The binder covers a patch of strands, loops and helices on a bacterial AsnC/Lrp ligand-binding-domain protein, its target. The strands offer backbone hydrogen bonds and charged side chains, while a nearby loop presents an aspartate beside a stretch of helical surface. The binder is an antibody Fv, made of the variable domains of a heavy chain (HC) and a light chain (LC).

Target sequence: MATRAYILIEAAVGKAKPVAEGVANMTFPNARVVSVDAVTGPYDAIALLEGDDLDRVGTAITDGIQQVDGVQRTTTCLVVKLG

Starting design: VH: EVQLVESGGGLVQPGGSLRLSCAASGFLFFPVPMNWVRQAPGKGLEWVGEITSKLLDYTTHYAESVKGRFTISRDDSKNSLYLQMNSLKTEDTAVYYCARLRINVSNDPGKPPPIPPWGQGTTVTVSS VL: DIVMTQTPLSLSVTPGQPASISCKSSQSLLDSRGYNKLNWVLQKPGQSPQRLIYEASNRFSGVPDRFSGSGSGTDFTLKISRVEAEDVGVYYCMQDLGPPTFGQGTKLEIK

Structure prediction before any mutation:
């Protein structure tokens, strides 16, 4: 898998747990959810996604995670190689 | 393409019942909350109710004007939303739309949210 | 329920001139993160409603930039900088902080 992204999730009040669990169990044809953690701070959950390329990861975010009931806002942080 | 298509409207007498359906296509249906909105002839839009996704246990919420008389359900295997209307009154006469009303937003640059779909509506007439 | 009040309820505008519609809510529409849960919707004659603005001031994709939203908390405004014939219809504000509710609508006509 060539492309990884961290998805910073802001959830509706009281919905962090069902959102994190729901996202963790989602499947996509050409991308997968590697992990989801509930977190403290300005976000409620962080998901790690992995896919063959940027388009496939982007589709899973836009058409999948972003659309989930209880998710209010997402921020995508692509994993890059520095150096 | 994203579509919502309502059906099941018609003429019914006061006190009667009617079941509306909404067929969804072109988007991932199961994680999305769905809504019914109605519009009486010559009047504005009125929210009727909402059903959450399976992820949030299919909970429902209704406008006071329909509570106890209307029931929203969904069948994710058929990408379908339903509205069961009982004890109909003349003031329930309206065009009924299914819709995705709530907006989830991305902070990513150059990525405005897609426009949530509205259906085309189905007409319910409650008259003697 | 959060009550949404629009003014004016009817507006007749000469083509090319600006238009302005006010929406006031019975309580603040700011969510816990400070975002205004206020939307603008247009229903053109004979059509289903369509979305224009989310979070008070952000345009949906494909909405012309002559439409702009402003305001915060309880007072919101939709402006059309230069009205065109295709802008005719009824404009609604809608909140999605709680169970959704709509304003009464503002009918925009060309005179």

All structures and outcomes here are model predictions, and none comes from an experiment. Binder residues carry HC or LC, and residues without a prefix belong to the target. Numbering runs sequentially along each chain, not by an antibody scheme.

At the start, CDR-H1 and CDR-H2 gather around D69. CDR-H3 pairs its backbone with Q72 and T74, and the light chain forms salt bridges with E10, D44 and R73.

Step 1 is LC D31S, in CDR-L1. Computationally, the binder carrying it binds comparably to the starting design. Aspartate and serine both only graze Q72, so the negative charge seems to contribute little here. The mutation is not kept.

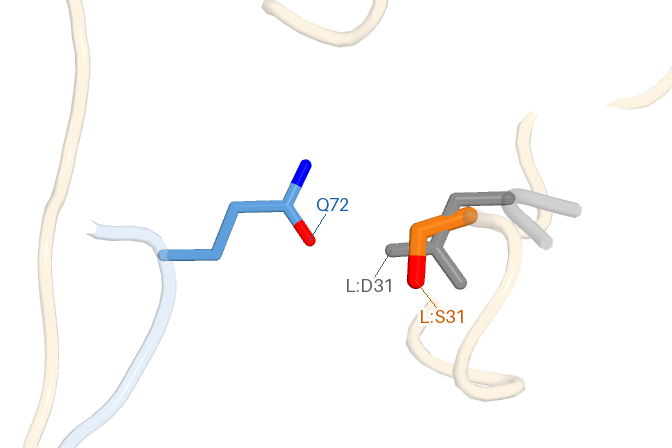
LC D31S beside Q72, with the old side chain in gray, the new one in orange and the target in blue. Each close-up shows one of several predicted models, with close polar atoms joined by dashes; the text counts only contacts that most of the models share.

Step 2 combines HC S53N and LC S32T, which together are a large setback for predicted binding. HC S53, in CDR-H2, sits against D69 and hydrogen-bonds to it through its own backbone, whereas LC S32 hardly reaches V13. The mutant cannot be placed reliably on the target, so its contacts are unknown. The closer fit of HC S53 makes it the likelier source of trouble, but this step does not separate the two.

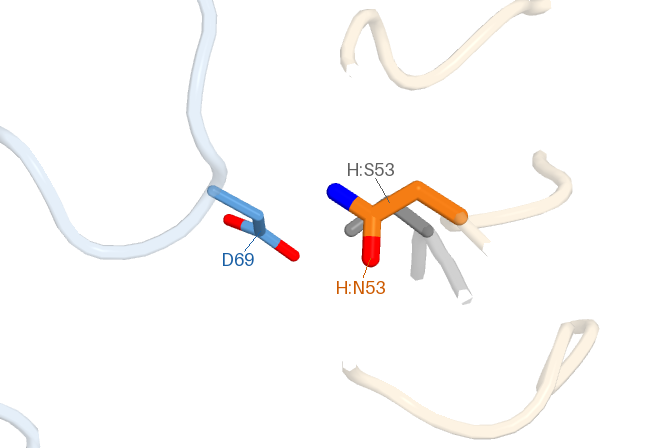
HC S53N beside D69.

Step 3 pairs HC P33N with HC D108S. Per the model, this probably leaves recognition of the target intact. In CDR-H1, asparagine rests on D69 as proline does. In CDR-H3, serine gives up the aspartate's hydrogen bonds to T76 and only brushes T74, T75 and T76, while LC Y35 gains a hydrogen bond to R73. The bonds to T76 may be dispensable, or their loss may be offset. Neither mutation is carried forward.

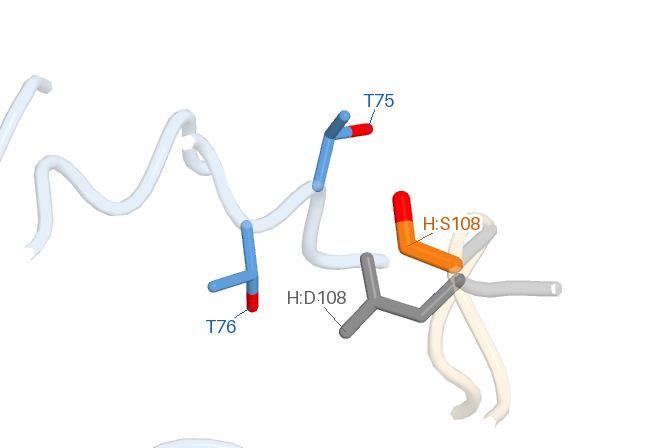
HC D108S near T75 and T76.

Step 4 is HC L55Y, in CDR-H2, and the mutant is computed to bind about as well as the starting design. Leucine contacts G22, whereas the tyrosine spreads along the helix over P18, E21, G22 and N25. Hydrogen bonds appear from HC N107 to E10 and from LC Y35 to R73, and the backbone of HC N104 loses its bond to Q66. The wider coverage brings no clear benefit, so leucine stays.

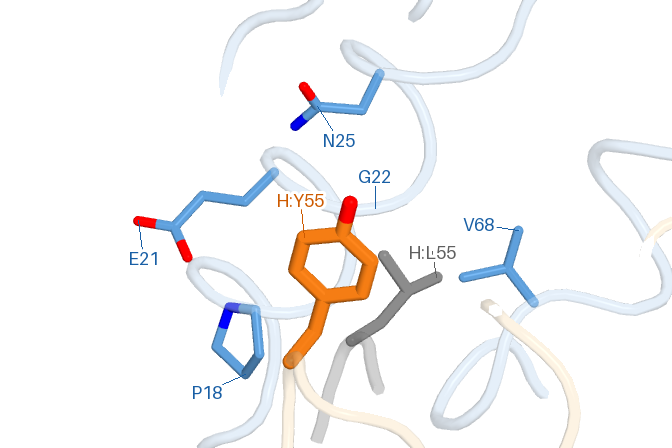
HC L55Y with P18, E21, G22 and N25.

Step 5 introduces HC N107W and LC R33Y, a severe setback for modelled binding. HC N107 pairs its backbone with T74 and hydrogen-bonds to R73 and T75. LC R33 forms salt bridges with E10 and D44 and bonds to the backbone of A11. No dependable complex emerges with the aromatic replacements. Bulky rings plausibly fit these polar sites poorly, although either mutation could be responsible. Both are dropped.

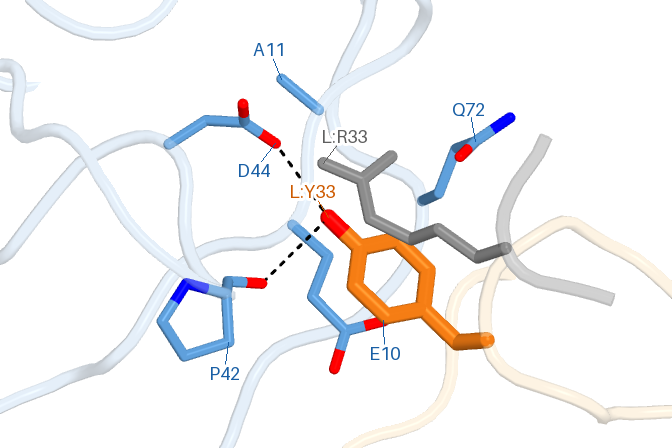
LC R33Y with E10, A11, P42 and D44.

Step 6 makes HC P33R and HC L56K. Per the model, the pair probably impairs recognition greatly. Both original residues lie against D69, and HC L56 also meets P18. Positive charges might seem suited to the neighbourhood of an aspartate, but the model finds no convincing way to dock this variant. Long, charged side chains may be hard to accommodate in place of these nonpolar ones. Neither is kept.

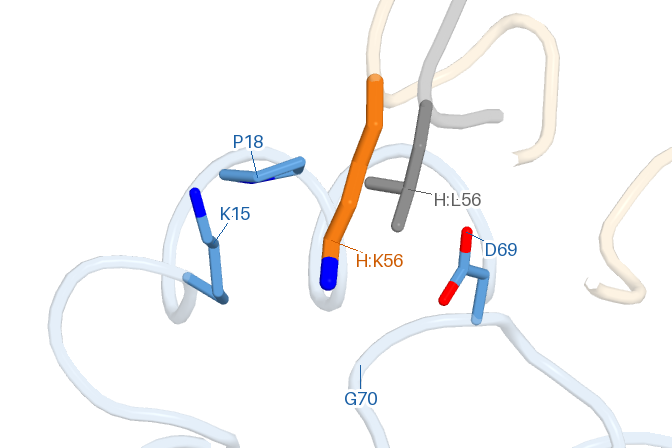
HC L56K with K15, P18, D69 and G70.

Step 7 is HC S53Q alone. Computationally, this binder compares very unfavorably with the starting design and is set aside. Serine fits closely against D69, but with glutamine the position of the whole binder becomes uncertain. A likely reading is that the longer side chain has no room while the backbone stays close enough to bond to D69.

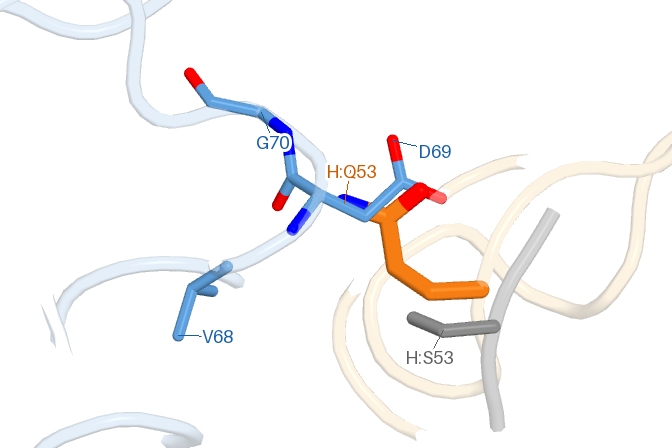
HC S53Q, laid onto the earlier design's pose, with V68, D69 and G70.

Step 8 is HC S53H, which is a major setback for predicted binding and is also discarded. Again no trustworthy arrangement replaces the serine's contacts with D69. Asparagine, glutamine and histidine can all form hydrogen bonds, yet every variant carrying one here fares badly, which points to size as the constraint.

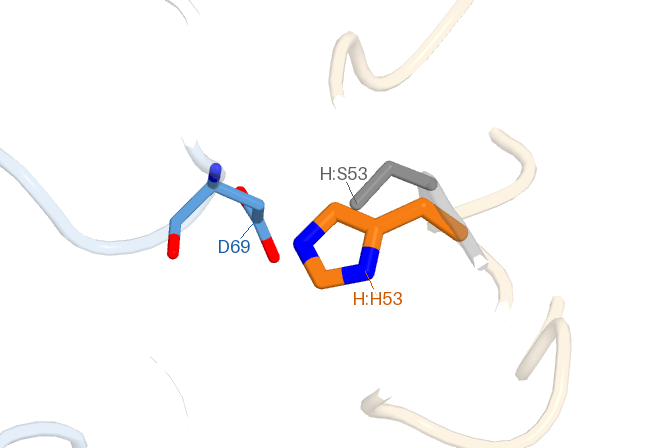
HC S53H beside D69.

Step 9 is HC N104S, in CDR-H3. Per the model, it probably enhances recognition of the target. Asparagine hydrogen-bonds to the backbone of Q66, V68 and V71, while serine simply nestles against Q66, V71 and Q72. Elsewhere, HC P31 gains contact with Q67 and LC Y35 bonds to R73, though that bond also appears in neutral steps. The contacts do not readily explain the gain, but a smaller residue may let the loops settle better. This becomes the best design so far.

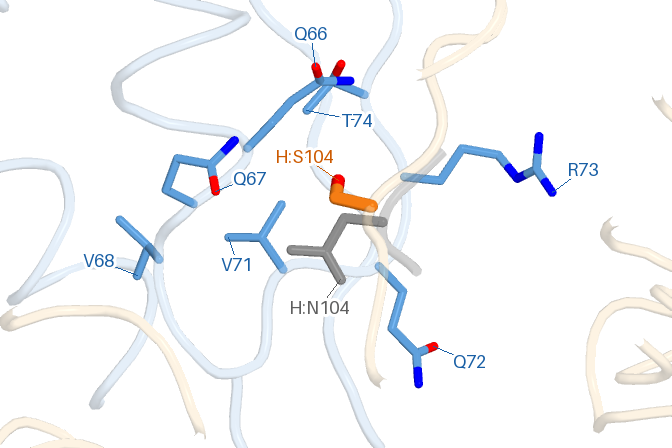
HC N104S with Q66, V68, V71 and Q72.

Step 10 is LC R33K. In the computation, the mutant binds less favorably than the best design so far. Lysine keeps the salt bridge with D44 and still touches E10, but it loses the salt bridge there and bonds to the backbone of P42 instead of A11. Arginine's broad guanidinium group appears better able to span both acids than lysine's single amino group, and arginine stays.

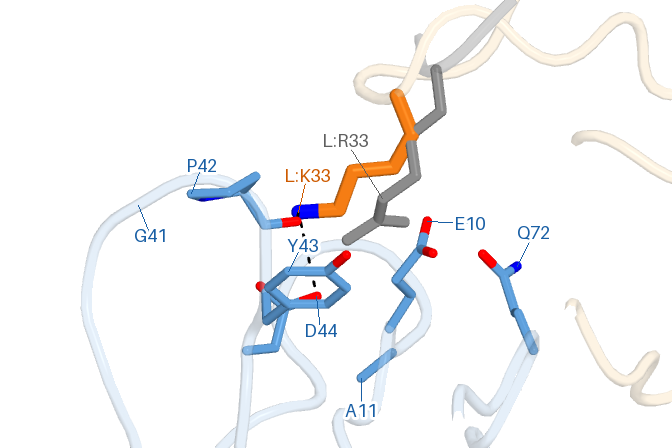
LC R33K with E10, A11, P42 and D44.

Step 11 brings in HC P31H and HC L56K, together a setback for expected binding. Histidine preserves the proline's contacts with Q67 and V68 and its backbone bond with D69. Lysine gains a salt bridge with D69 but leaves P18, and neighbouring HC L55 comes away from G22. Lost packing on the helix, or a positive charge next to K15, may outweigh the new bridge, though the histidine cannot be ruled out. The pair is not retained.

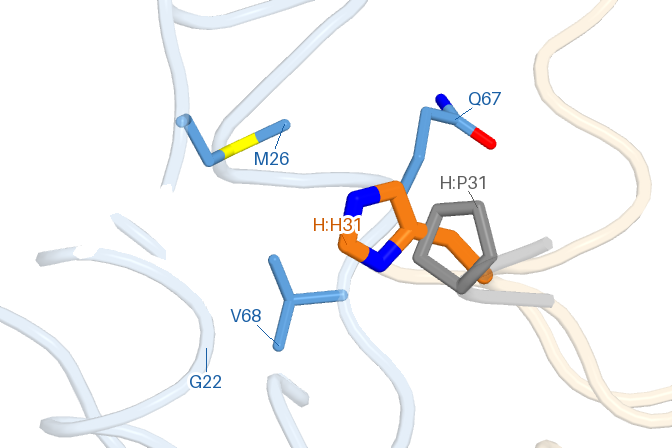
HC P31H with G22, M26, Q67 and V68.

Step 12 is HC T52R, in CDR-H2, which the model suggests probably improves recognition. Threonine scarcely reaches D69, whereas arginine lies against it and forms a salt bridge. Unlike the earlier positive charges near D69, this one replaces a residue that makes almost no contact, so it seems to add attraction at little cost. It joins HC N104S in the best design so far.

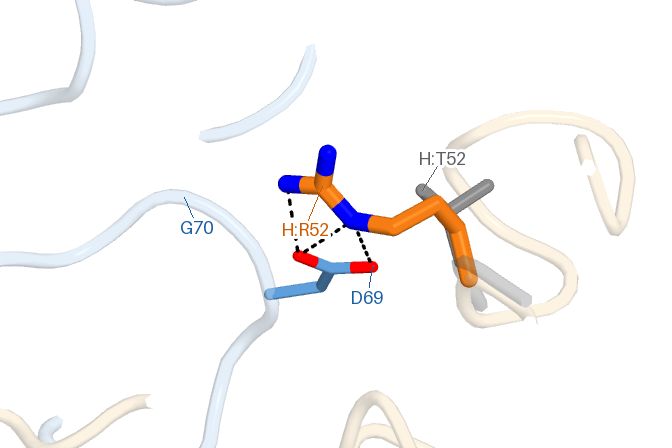
HC T52R with D69 and G70.

Step 13 combines HC L55W and LC S32H. Computationally, the binder carrying them binds more favorably than the best design so far. Leucine at this stage touches P18 and G22, and tryptophan extends that contact to E21 and N25. Histidine rests on A12 and V13, where serine only skims V13. HC N107 gains a hydrogen bond to E10, and HC S53 loses one to D69 while keeping its backbone bond. Tyrosine covers the same helix residues in step 4 without benefit, so coverage alone does not explain the result. Both mutations are carried forward.

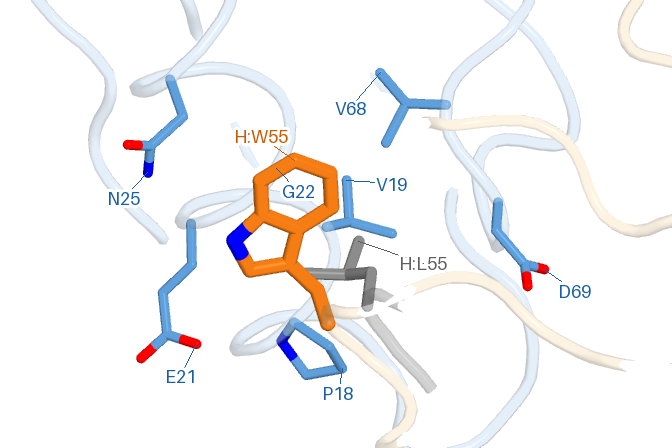
HC L55W with P18, E21, G22 and N25.

Step 14 is HC P31Y, a neutral change for predicted binding. Tyrosine keeps the contacts with M26 and V68 and the backbone bond with D69, and trades contact with Q67 for a hydrogen bond to N25. HC S53 also regains its lost bond to D69. The gains and losses seem to balance, and proline stays.

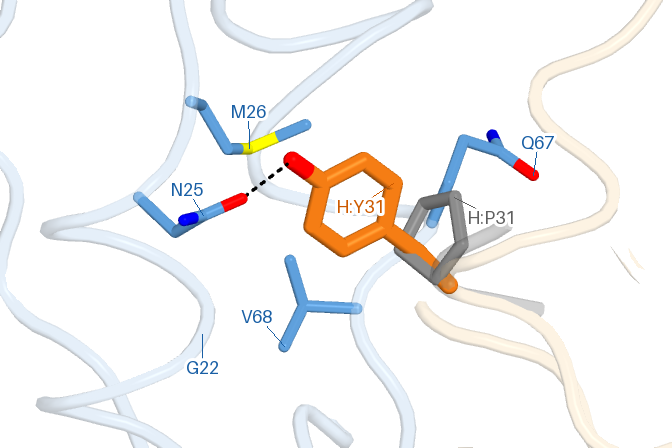
HC P31Y with N25, M26, Q67 and V68.

Step 15 is HC P33E. Per the model, recognition probably remains intact. Glutamate sits against D69 as proline does, and the contacts do not show why neighbouring negative charges are tolerated. HC R52 may help offset them. The mutation is not adopted.

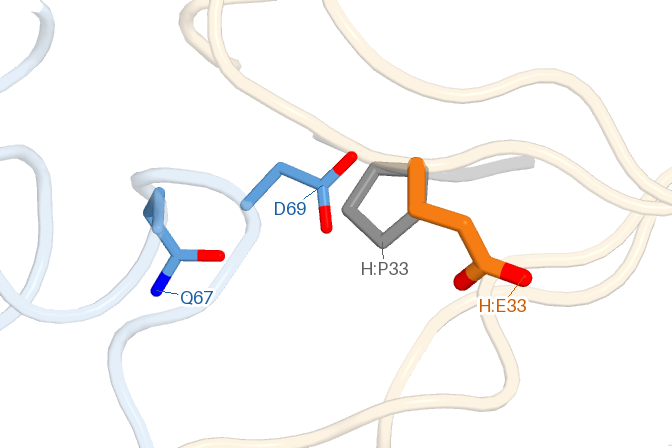
HC P33E with Q67 and D69.

Step 16 is LC H32T, and the mutant is computed to bind comparably to the best design so far. Threonine gives up the histidine's packing against A12 and V13, keeping only a faint touch on V13. That packing therefore seems to matter little, which suggests that HC L55W supplies more of the gain in step 13, although it is never tested alone. Histidine stays.

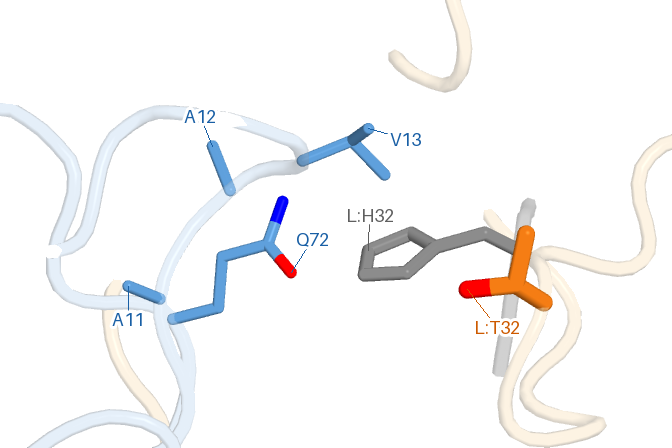
LC H32T with A11, A12, V13 and Q72.

The best design overall is the one from step 13, carrying HC T52R, HC L55W, HC N104S and LC S32H. Its predicted binding is far better than that of the starting design, and its interface is modelled with confidence.

Final design: VH: EVQLVESGGGLVQPGGSLRLSCAASGFLFFPVPMNWVRQAPGKGLEWVGEIRSKWLDYTTHYAESVKGRFTISRDDSKNSLYLQMNSLKTEDTAVYYCARLRISVSNDPGKPPPIPPWGQGTTVTVSS VL: DIVMTQTPLSLSVTPGQPASISCKSSQSLLDHRGYNKLNWVLQKPGQSPQRLIYEASNRFSGVPDRFSGSGSGTDFTLKISRVEAEDVGVYYCMQDLGPPTFGQGTKLEIK

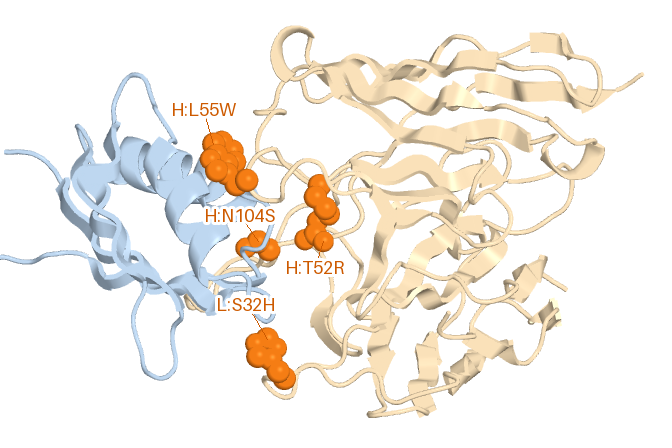
The whole final complex, with the target in pale blue, the binder in pale orange and the side chains that differ from the start as orange spheres.

The predictions favor a binder that surrounds D69, with backbone hydrogen bonds from HC P31 and HC S53, a small side chain at HC 53 and an arginine reaching in from HC 52. On the adjacent helix, they favor nonpolar packing, with tryptophan at HC 55 and leucine at HC 56. Along the strand from Q72 to T76, the preferred design pairs backbones through HC V105 and HC N107 and has a compact serine at HC 104. The light chain supplies matching charges: LC R33 for E10 and D44, and LC E55 for R73.

LC 31, LC 32, HC 31, HC 33 and HC 108 each tolerate some change in the model. The clearest things to avoid are a larger side chain at HC 53 and lysine in place of LC R33. Lysine at HC 56, arginine at HC 33, histidine at HC 31 and aromatic rings at HC 107 and LC 33 are also disfavored, but only on the evidence of paired mutations.